Shaping a nanobody against a gp16 family protein

The target was a gp16 family protein from Enterobacteriaceae, possibly a single domain of it. Its site was a largely helical surface with adjoining loops, where basic side chains mingled with hydrophobic ones.

Target sequence: MRANTIKLIHVARRSLGLDDETYRSMLASVVPGKSSCRDMSDAQLNKVLETMKTRGFSPVPRPKPVVPAGIAGKIRTIWTVMHRQGFVTRNDDAAIDAYVRRITRLRNGGEGVAKLVWLRDDHAMAVLETLKKWHMRCMLEHLPGNGLKPTYERTCERYQQLQSK

Starting nanobody (VHH) sequence: QVQLVESGGGLVQAGGSLRLSCAASGSIGGASASGWYRQAPGKQRELVAAIFDDGGTNYADSVKGRFTLSRDNAKNTVYLQMNSLKPEDTAVYYCNVVSIDEYWGQGTQVTVSS

Predicted complex (target, then binder):
């Protein structure tokens, strides 16, 4: 039904964090020549909704995306460890997504990336490295100095040994 | 509770310079990123400049080449050097620090007269 499809597109727009200019550019890229849902046929509306549901949004012709599921998985793993260690209070997608949005907003100057799974390669690596540095600093505050330059993996091992008792 | 204290704002003639400072007055556990936003009357708040743990920076196009962000890790302070100021730079400037949580300063007024 047309009205339900339009409602779902607006829900998806809000969920993806699209401002008006980005939203209208996306509509025009999916249905050339049209920048409003009211100008679209039911088939065109369904194409827009399908695109928003199953793929990341891009207002420009995009190269084939490489979505590094492994990087997103590493971020989730580190977050789960940090939650278990008491460094973060929540371990759910909303909390991780909020962190991702805060960091990416600073890097792109706009609304940021609303969901972890929407990160592109370069942004995903940057978020991962930022989170690892944060996690290492949290652990080091509880570890005595040992005169060696810390590494993330070594710090994780030392902190786990402290927690094993 | 972390508090961010901005200083260095004020009134300056077009073409002039100001340096804003943002000092953290509590433990933040090491910030992942720090930066400045600004909000002019009747406009939405916009990013001006950010600096990250890896030393990378991001500047708004409207300030690139005129503003320089730096930090002093020993003092837990971030600086924004603003040169060649224009009346369009008039705004309240807010310090923003992002760790696992997000912190904001109360804002400092910058007014650039023509």
């Amino acid at each position: 039904m047309r009205a339900n499809t339009i409602k779902l597109i607006h829900v998806a727009r809000r969920s993806l964090g699209l401002d008006d200019e980005t939203y209208r550019s996306m509509l025009a890229s999916v249905v050339p020549g049209k920048s409003s849902c009211r100008d679209m046929s039911d088939a065109q509306l369904n194409k827009v909704l399908e695109t928003m549901k199953t793929r990341g949004f891009s207002p420009v012709p995009r190269p084939k995306p490489v979505v590094p599921a492994g990087i997103a998985g590493k971020i989730r793993t580190i977050w789960t460890v940090m939650h278990r260690q008491g460094f973060v209070t929540r371990n759910d997608d909303a909390a991780i997504d909020a962190y991702v949005r805060r960091i990416t907003r600073l890097r792109n100057g706009g609304e940021g990336v609303a969901k972890l799974v929407w990160l592109r390669d370069d942004h995903a690596m940057a978020v991962l490295e930022t989170l690892k540095k944060w996690h290492m600093r949290c652990m080091l505050e509880h570890l005595p100095g040992n005169g060696l330059k810390p590494t993330y993996e070594r710090t994780c091992e030392r902190y786990q040994q402290l927690q094993s008792k | 509770q972390v508090q961010l204290v901005e200083s260095g704002g004020g009134l300056v003639q077009a073409g002039g310079s100001l340096r804003l400072s943002c000092a953290a007055s509590g433990s933040i556990g090491g910030a992942s990123a720090s930066g400045w936003y600004r909000q002019a009357p009747g406009k939405q708040r916009e990013l001006v400049a950010a600096i990250f743990d890896d030393g990378g920076t991001n500047y708004a196009d409207s300030v690139k080449g005129r503003f320089t962000l730096s930090r002093d890790n020993a003092k837990n302070t971030v600086y924004l050097q603003m040169n060649s100021l224009k009346p369009e730079d008039t705004a309240v400037y807010y310090c923003n620090v992002v760790s696992i949580d997000e912190y904001w300063g109360q804002g400092t007024q910058v007014t650039v007269s023509s």

All structures and binding outcomes here came from computational prediction, not measurement. Residues are numbered sequentially along each chain, not by an antibody convention. Each mutant carried one mutation in the binder and was compared with the reference, the best design up to that point, beginning with the starting nanobody.

1. The A31S mutant, honestly, looked like a wash in predicted binding. Binder A31, in CDR1, hydrogen-bonded to target R137 through its backbone, and serine kept that bond. A main-chain contact can survive a change of side chain, and the added hydroxyl apparently offered nothing more. The reference was unchanged.

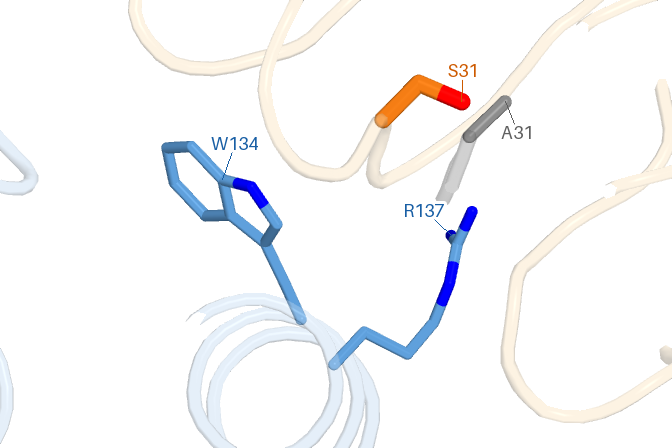
A31S near target W134 and R137, with the old side chain in gray, the new one in orange and target residues in blue. Here and below, any dashes link polar atoms that lie close in one sampled model; a bond that most other predictions lack is treated as absent in the text.

2. Taken on its own, A50Q was predicted to disfavor binding strongly. Binder A50, in CDR2, rested against target L106, which was also flanked by the binder's L47 and F52. The mutant gave no reliable bound model, so its contacts could not be read. A long, polar glutamine probably did not fit the snug hydrophobic space that suited a methyl group. Alanine stayed.

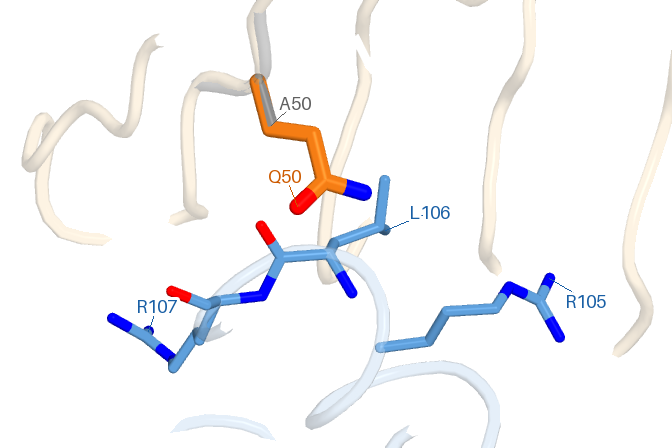
A50Q, with the mutant overlaid on the earlier design's pose, beside target R105, L106 and R107.

3. Binding was next modelled for D53N, and the mutation helped. In CDR2, binder D53 had lain against target K133 and formed a salt bridge with R137. Asparagine gave up the bridge but kept the K133 contact, settled against T130 and hydrogen-bonded to its backbone. Unlike a carboxylate, an amide can donate a hydrogen bond, which may explain the gain. Target R137 also changed partners, releasing the backbone of binder A31 and bonding to S27 and the backbone of G29, while binder I100 reached target M82. This mutant became the reference.

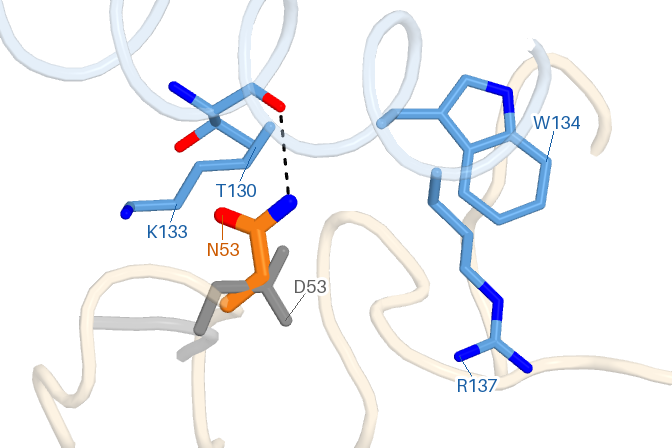
D53N among target T130, K133, W134 and R137.

4. For F52Y against the new reference, the computed verdict was much worse. Binder F52, in CDR2, lay across target L106 and R107, and with tyrosine the complex could not be placed with confidence. The only addition was a hydroxyl, which suggested that the ring's surroundings had little tolerance for extra length or a polar group. Phenylalanine was retained.

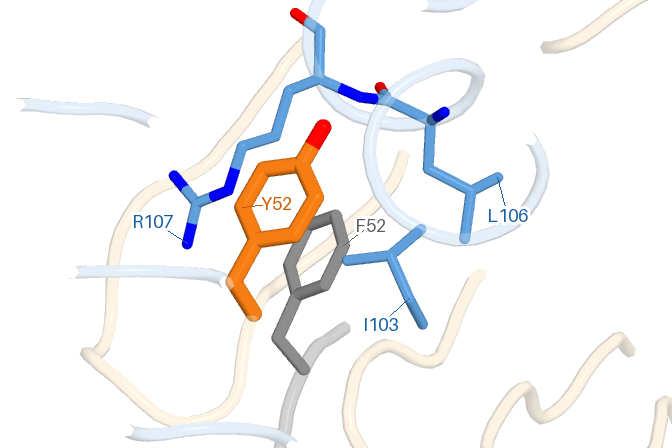
F52Y beside target I103, L106 and R107.

5. In silico, the affinity of the N53F mutant fell far below that of the reference. Phenylalanine still touched target K133 but lost both the hydrogen bond and the packing that N53 had made with T130. The bonds from binder S27 and G29 to target R137 also disappeared, as did the contact between binder I100 and target Y99. Taking aspartate, asparagine and phenylalanine together, this CDR2 position seemed to prefer a compact side chain able to donate a hydrogen bond. N53 remained.

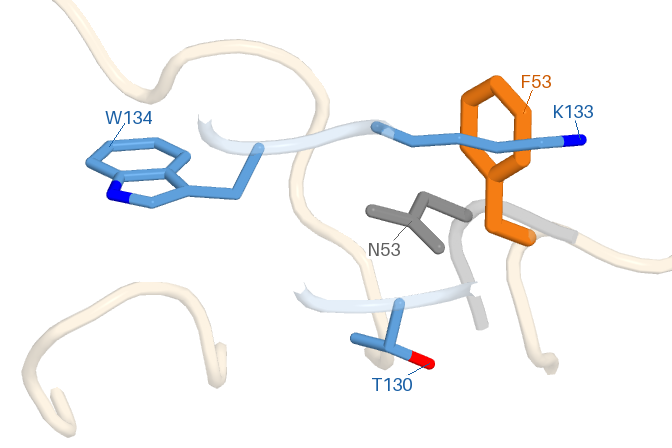
N53F near target T130, K133 and W134.

6. F52E, applied to this binder, was predicted to yield a far looser complex. It removed the CDR2 ring that had covered target L106 and R107, and no trustworthy pose emerged. A glutamate near an arginine might look attractive, but it offers much less nonpolar surface and is costly to bury beside a leucine. With both tyrosine and glutamate faring badly, the position appeared to need a wholly nonpolar side chain. F52 was kept.

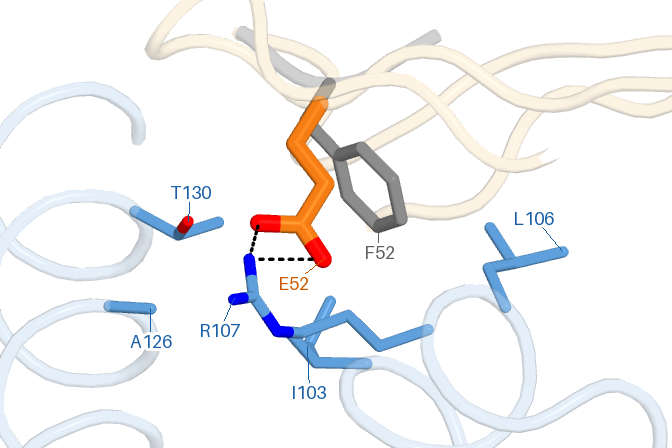
F52E with target I103, L106, R107, A126 and T130.

7. The E102Q mutant looked like a long step backward in the predictions. Binder E102, in CDR3, leaned against target R102 and formed a salt bridge with R105. Glutamine preserved the R102 contact but, being neutral, could not form the bridge. Binder Y37 also lost its hydrogen bond to target R105, and binder V98 and I100 parted from target I103 and Y99, respectively. Since glutamine and glutamate are nearly the same shape, charge was the likely difference. The glutamate stayed.

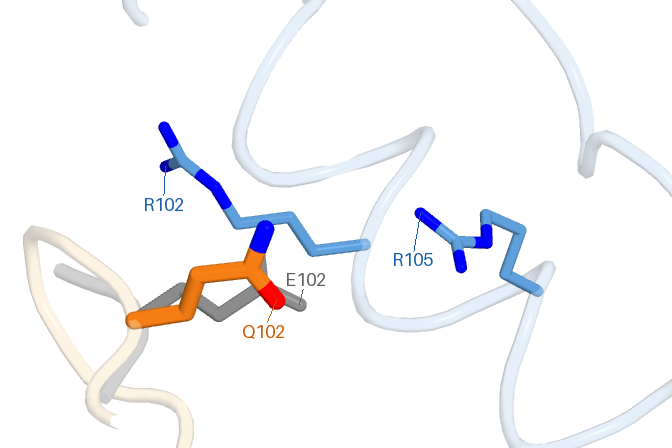
E102Q next to target R102 and R105.

8. Considered alone, S32P appeared to favor binding in the model. Binder S32, in CDR1, had touched target Y99 and hydrogen-bonded to it. Proline gave up that bond but nestled among Y99, I103 and W134. Its nonpolar ring plausibly suited this aromatic and aliphatic patch better than a hydroxyl did, and it may also have stiffened the loop. The mutant, now carrying D53N and S32P, became the reference.

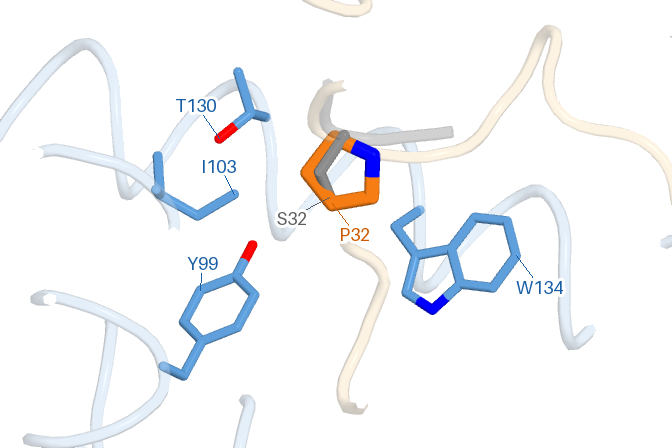
S32P, with the earlier binder overlaid on the mutant's pose, among target Y99, I103, T130 and W134.

9. Binding was computed for D101R, which neither helped nor hurt. This CDR3 residue only grazed target R102, whether it was aspartate or arginine. Elsewhere, the backbone of binder S99 gained a hydrogen bond to target R102, and binder Y37 lost its bond to R105. Even a charge reversal was tolerated, presumably because the side chain lay at the fringe of the interface, unlike its neighbor, binder E102. The mutation was not carried forward.

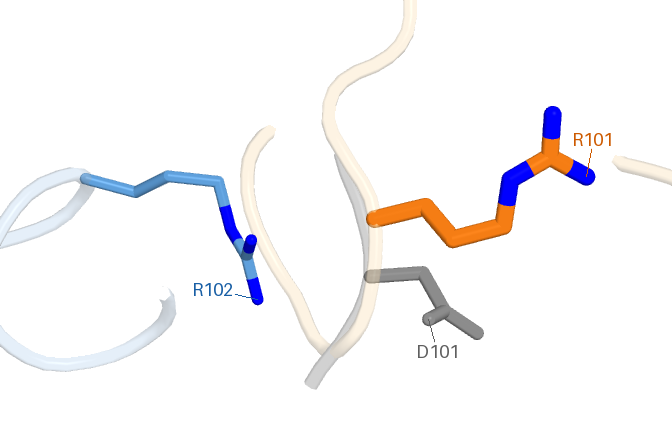
D101R beside target R102.

10. For G30F against the reference, the predicted verdict was a tie. Binder G30, in CDR1, made only glancing contact with target W134 and R137, whereas phenylalanine lay against R137. Aromatic rings can pair well with arginine, but this added contact brought no evident benefit, and the contacts alone did not say why. Glycine remained.

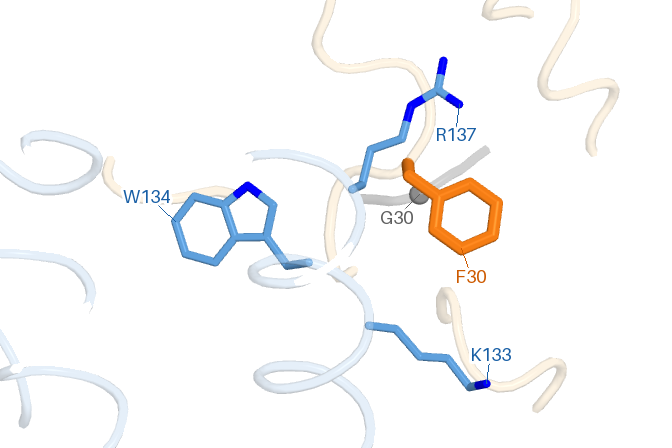
G30F near target K133, W134 and R137.

11. In silico, the affinity of the S27Q mutant was on par with the reference. Binder S27, in CDR1, had hydrogen-bonded to target R137, while glutamine merely brushed W134 and E141. That bond, which had appeared along with D53N, therefore seemed dispensable and was unlikely to explain the earlier gain by itself. The reference kept its serine.

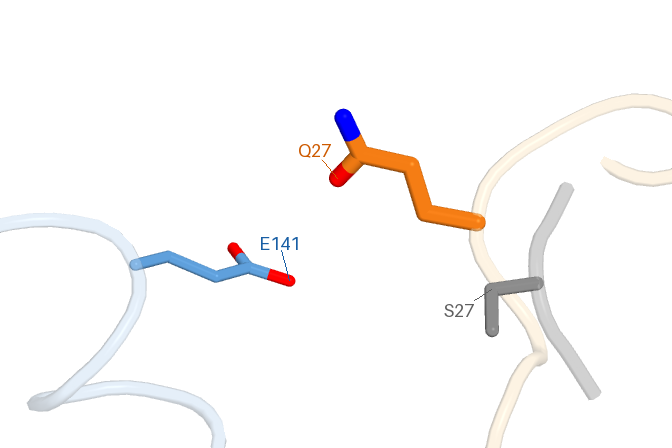
S27Q, with the earlier binder overlaid on the mutant's pose, near target E141.

12. Applied to this binder, I100E yielded a tighter predicted complex. In CDR3, binder I100 had sat against target W79, M82, V88 and W134. Glutamate kept W79 and V88, left M82 and W134, and reached the adjoining target loop. There it contacted T89 and hydrogen-bonded both to its side chain and to the backbone of T89 and R90. The bond from the binder's backbone to target R102 persisted, although binder Y37 lost its bond to R105. A loop's backbone amides and a threonine hydroxyl are good donors for a carboxylate, and they probably more than repaid the lost hydrophobic contact. I100E joined the reference.

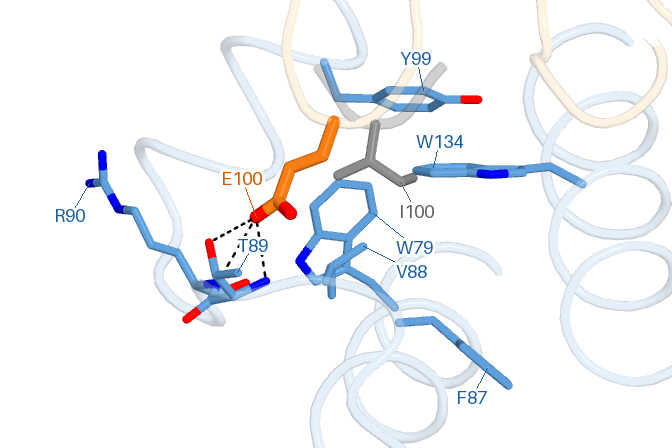
I100E among target W79, F87, V88, T89, R90, Y99 and W134.

13. Frankly, the S99A mutant looked like a wash in the calculations. Binder S99, in CDR3, rested against target W134, and alanine did the same. The hydroxyl apparently contributed little, with either small side chain sufficing against the tryptophan. Serine was left in place.

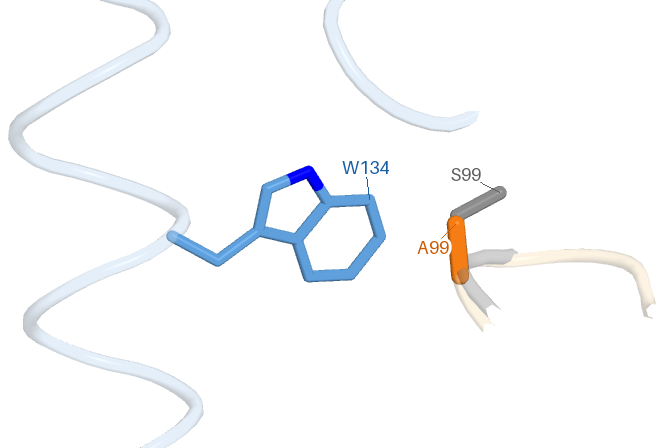
S99A against target W134.

14. By itself, D54S was predicted to be binding-neutral. Binder D54, in CDR2, formed a salt bridge with target R107 and touched T130 and K133. Serine kept only the K133 contact, while binder Y37 regained its hydrogen bond to target R105 and binder L47 met target G109. Either the bridge was worth little, as is common for exposed ion pairs, or those gains offset its loss. The reference was unchanged.

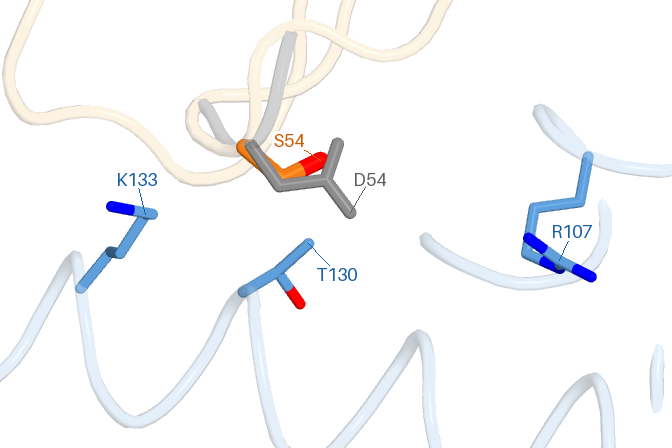
D54S near target R107, T130 and K133.

15. Binding was modelled for D54V, which made no clear difference. Valine gave up the R107 salt bridge and the T130 contact, lying instead against target E129 and K133. Binder Y37 again bonded to target R105, and binder V98 lost touch with target I103. Acidic, polar and nonpolar side chains thus performed alike at this CDR2 position, suggesting that it was permissive. D54 stayed.

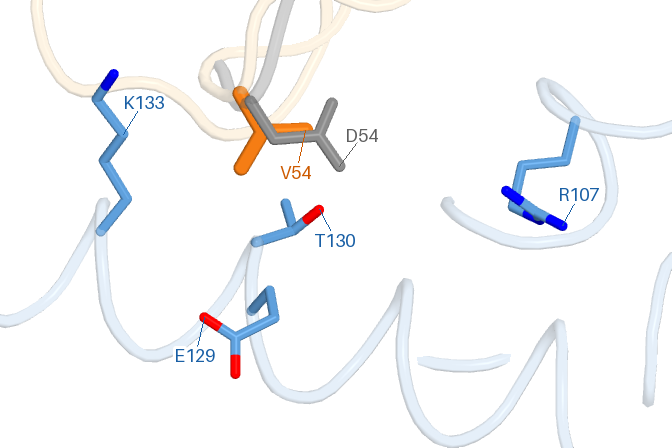
D54V with target R107, E129, T130 and K133.

The best design overall was the mutant from step 12, combining S32P, D53N and I100E. It was predicted to bind far better than the starting nanobody, with a confidently modelled interface.

Final sequence: QVQLVESGGGLVQAGGSLRLSCAASGSIGGAPASGWYRQAPGKQRELVAAIFNDGGTNYADSVKGRFTLSRDNAKNTVYLQMNSLKPEDTAVYYCNVVSEDEYWGQGTQVTVSS

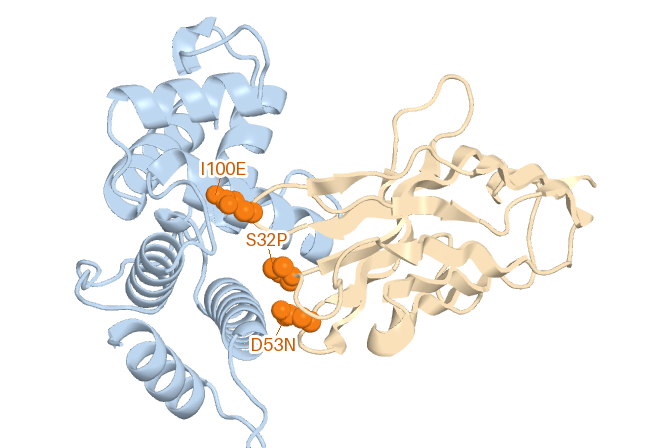
The whole final complex, with the target in pale blue, the binder in pale orange and side chains that differ from the start as orange spheres.

The predictions favored a binder that enclosed target L106 closely, with a small alanine at binder position 50 and phenylalanine at 52. Binder Y37, L47 and V98 completed that enclosure and N58 bonded to the backbone of target L106 and R107, though none of these was varied. Proline at binder position 32 suited the hydrophobic patch of target Y99, I103 and W134. The favored polar contacts were specific: an amide at binder position 53 for the backbone of target T130, a carboxylate at 100 for the T89 and R90 loop, and another at 102 for target R105.

Binder positions 27, 30, 31, 54, 99 and 101 tolerated the substitutions tried, so neither added contact nor charge pairing was automatically rewarded. What the predictions argued against was a larger, polar side chain at binder position 50, a hydroxyl or charge at 52, a bulky aromatic at 53, and loss of the negative charge at 102.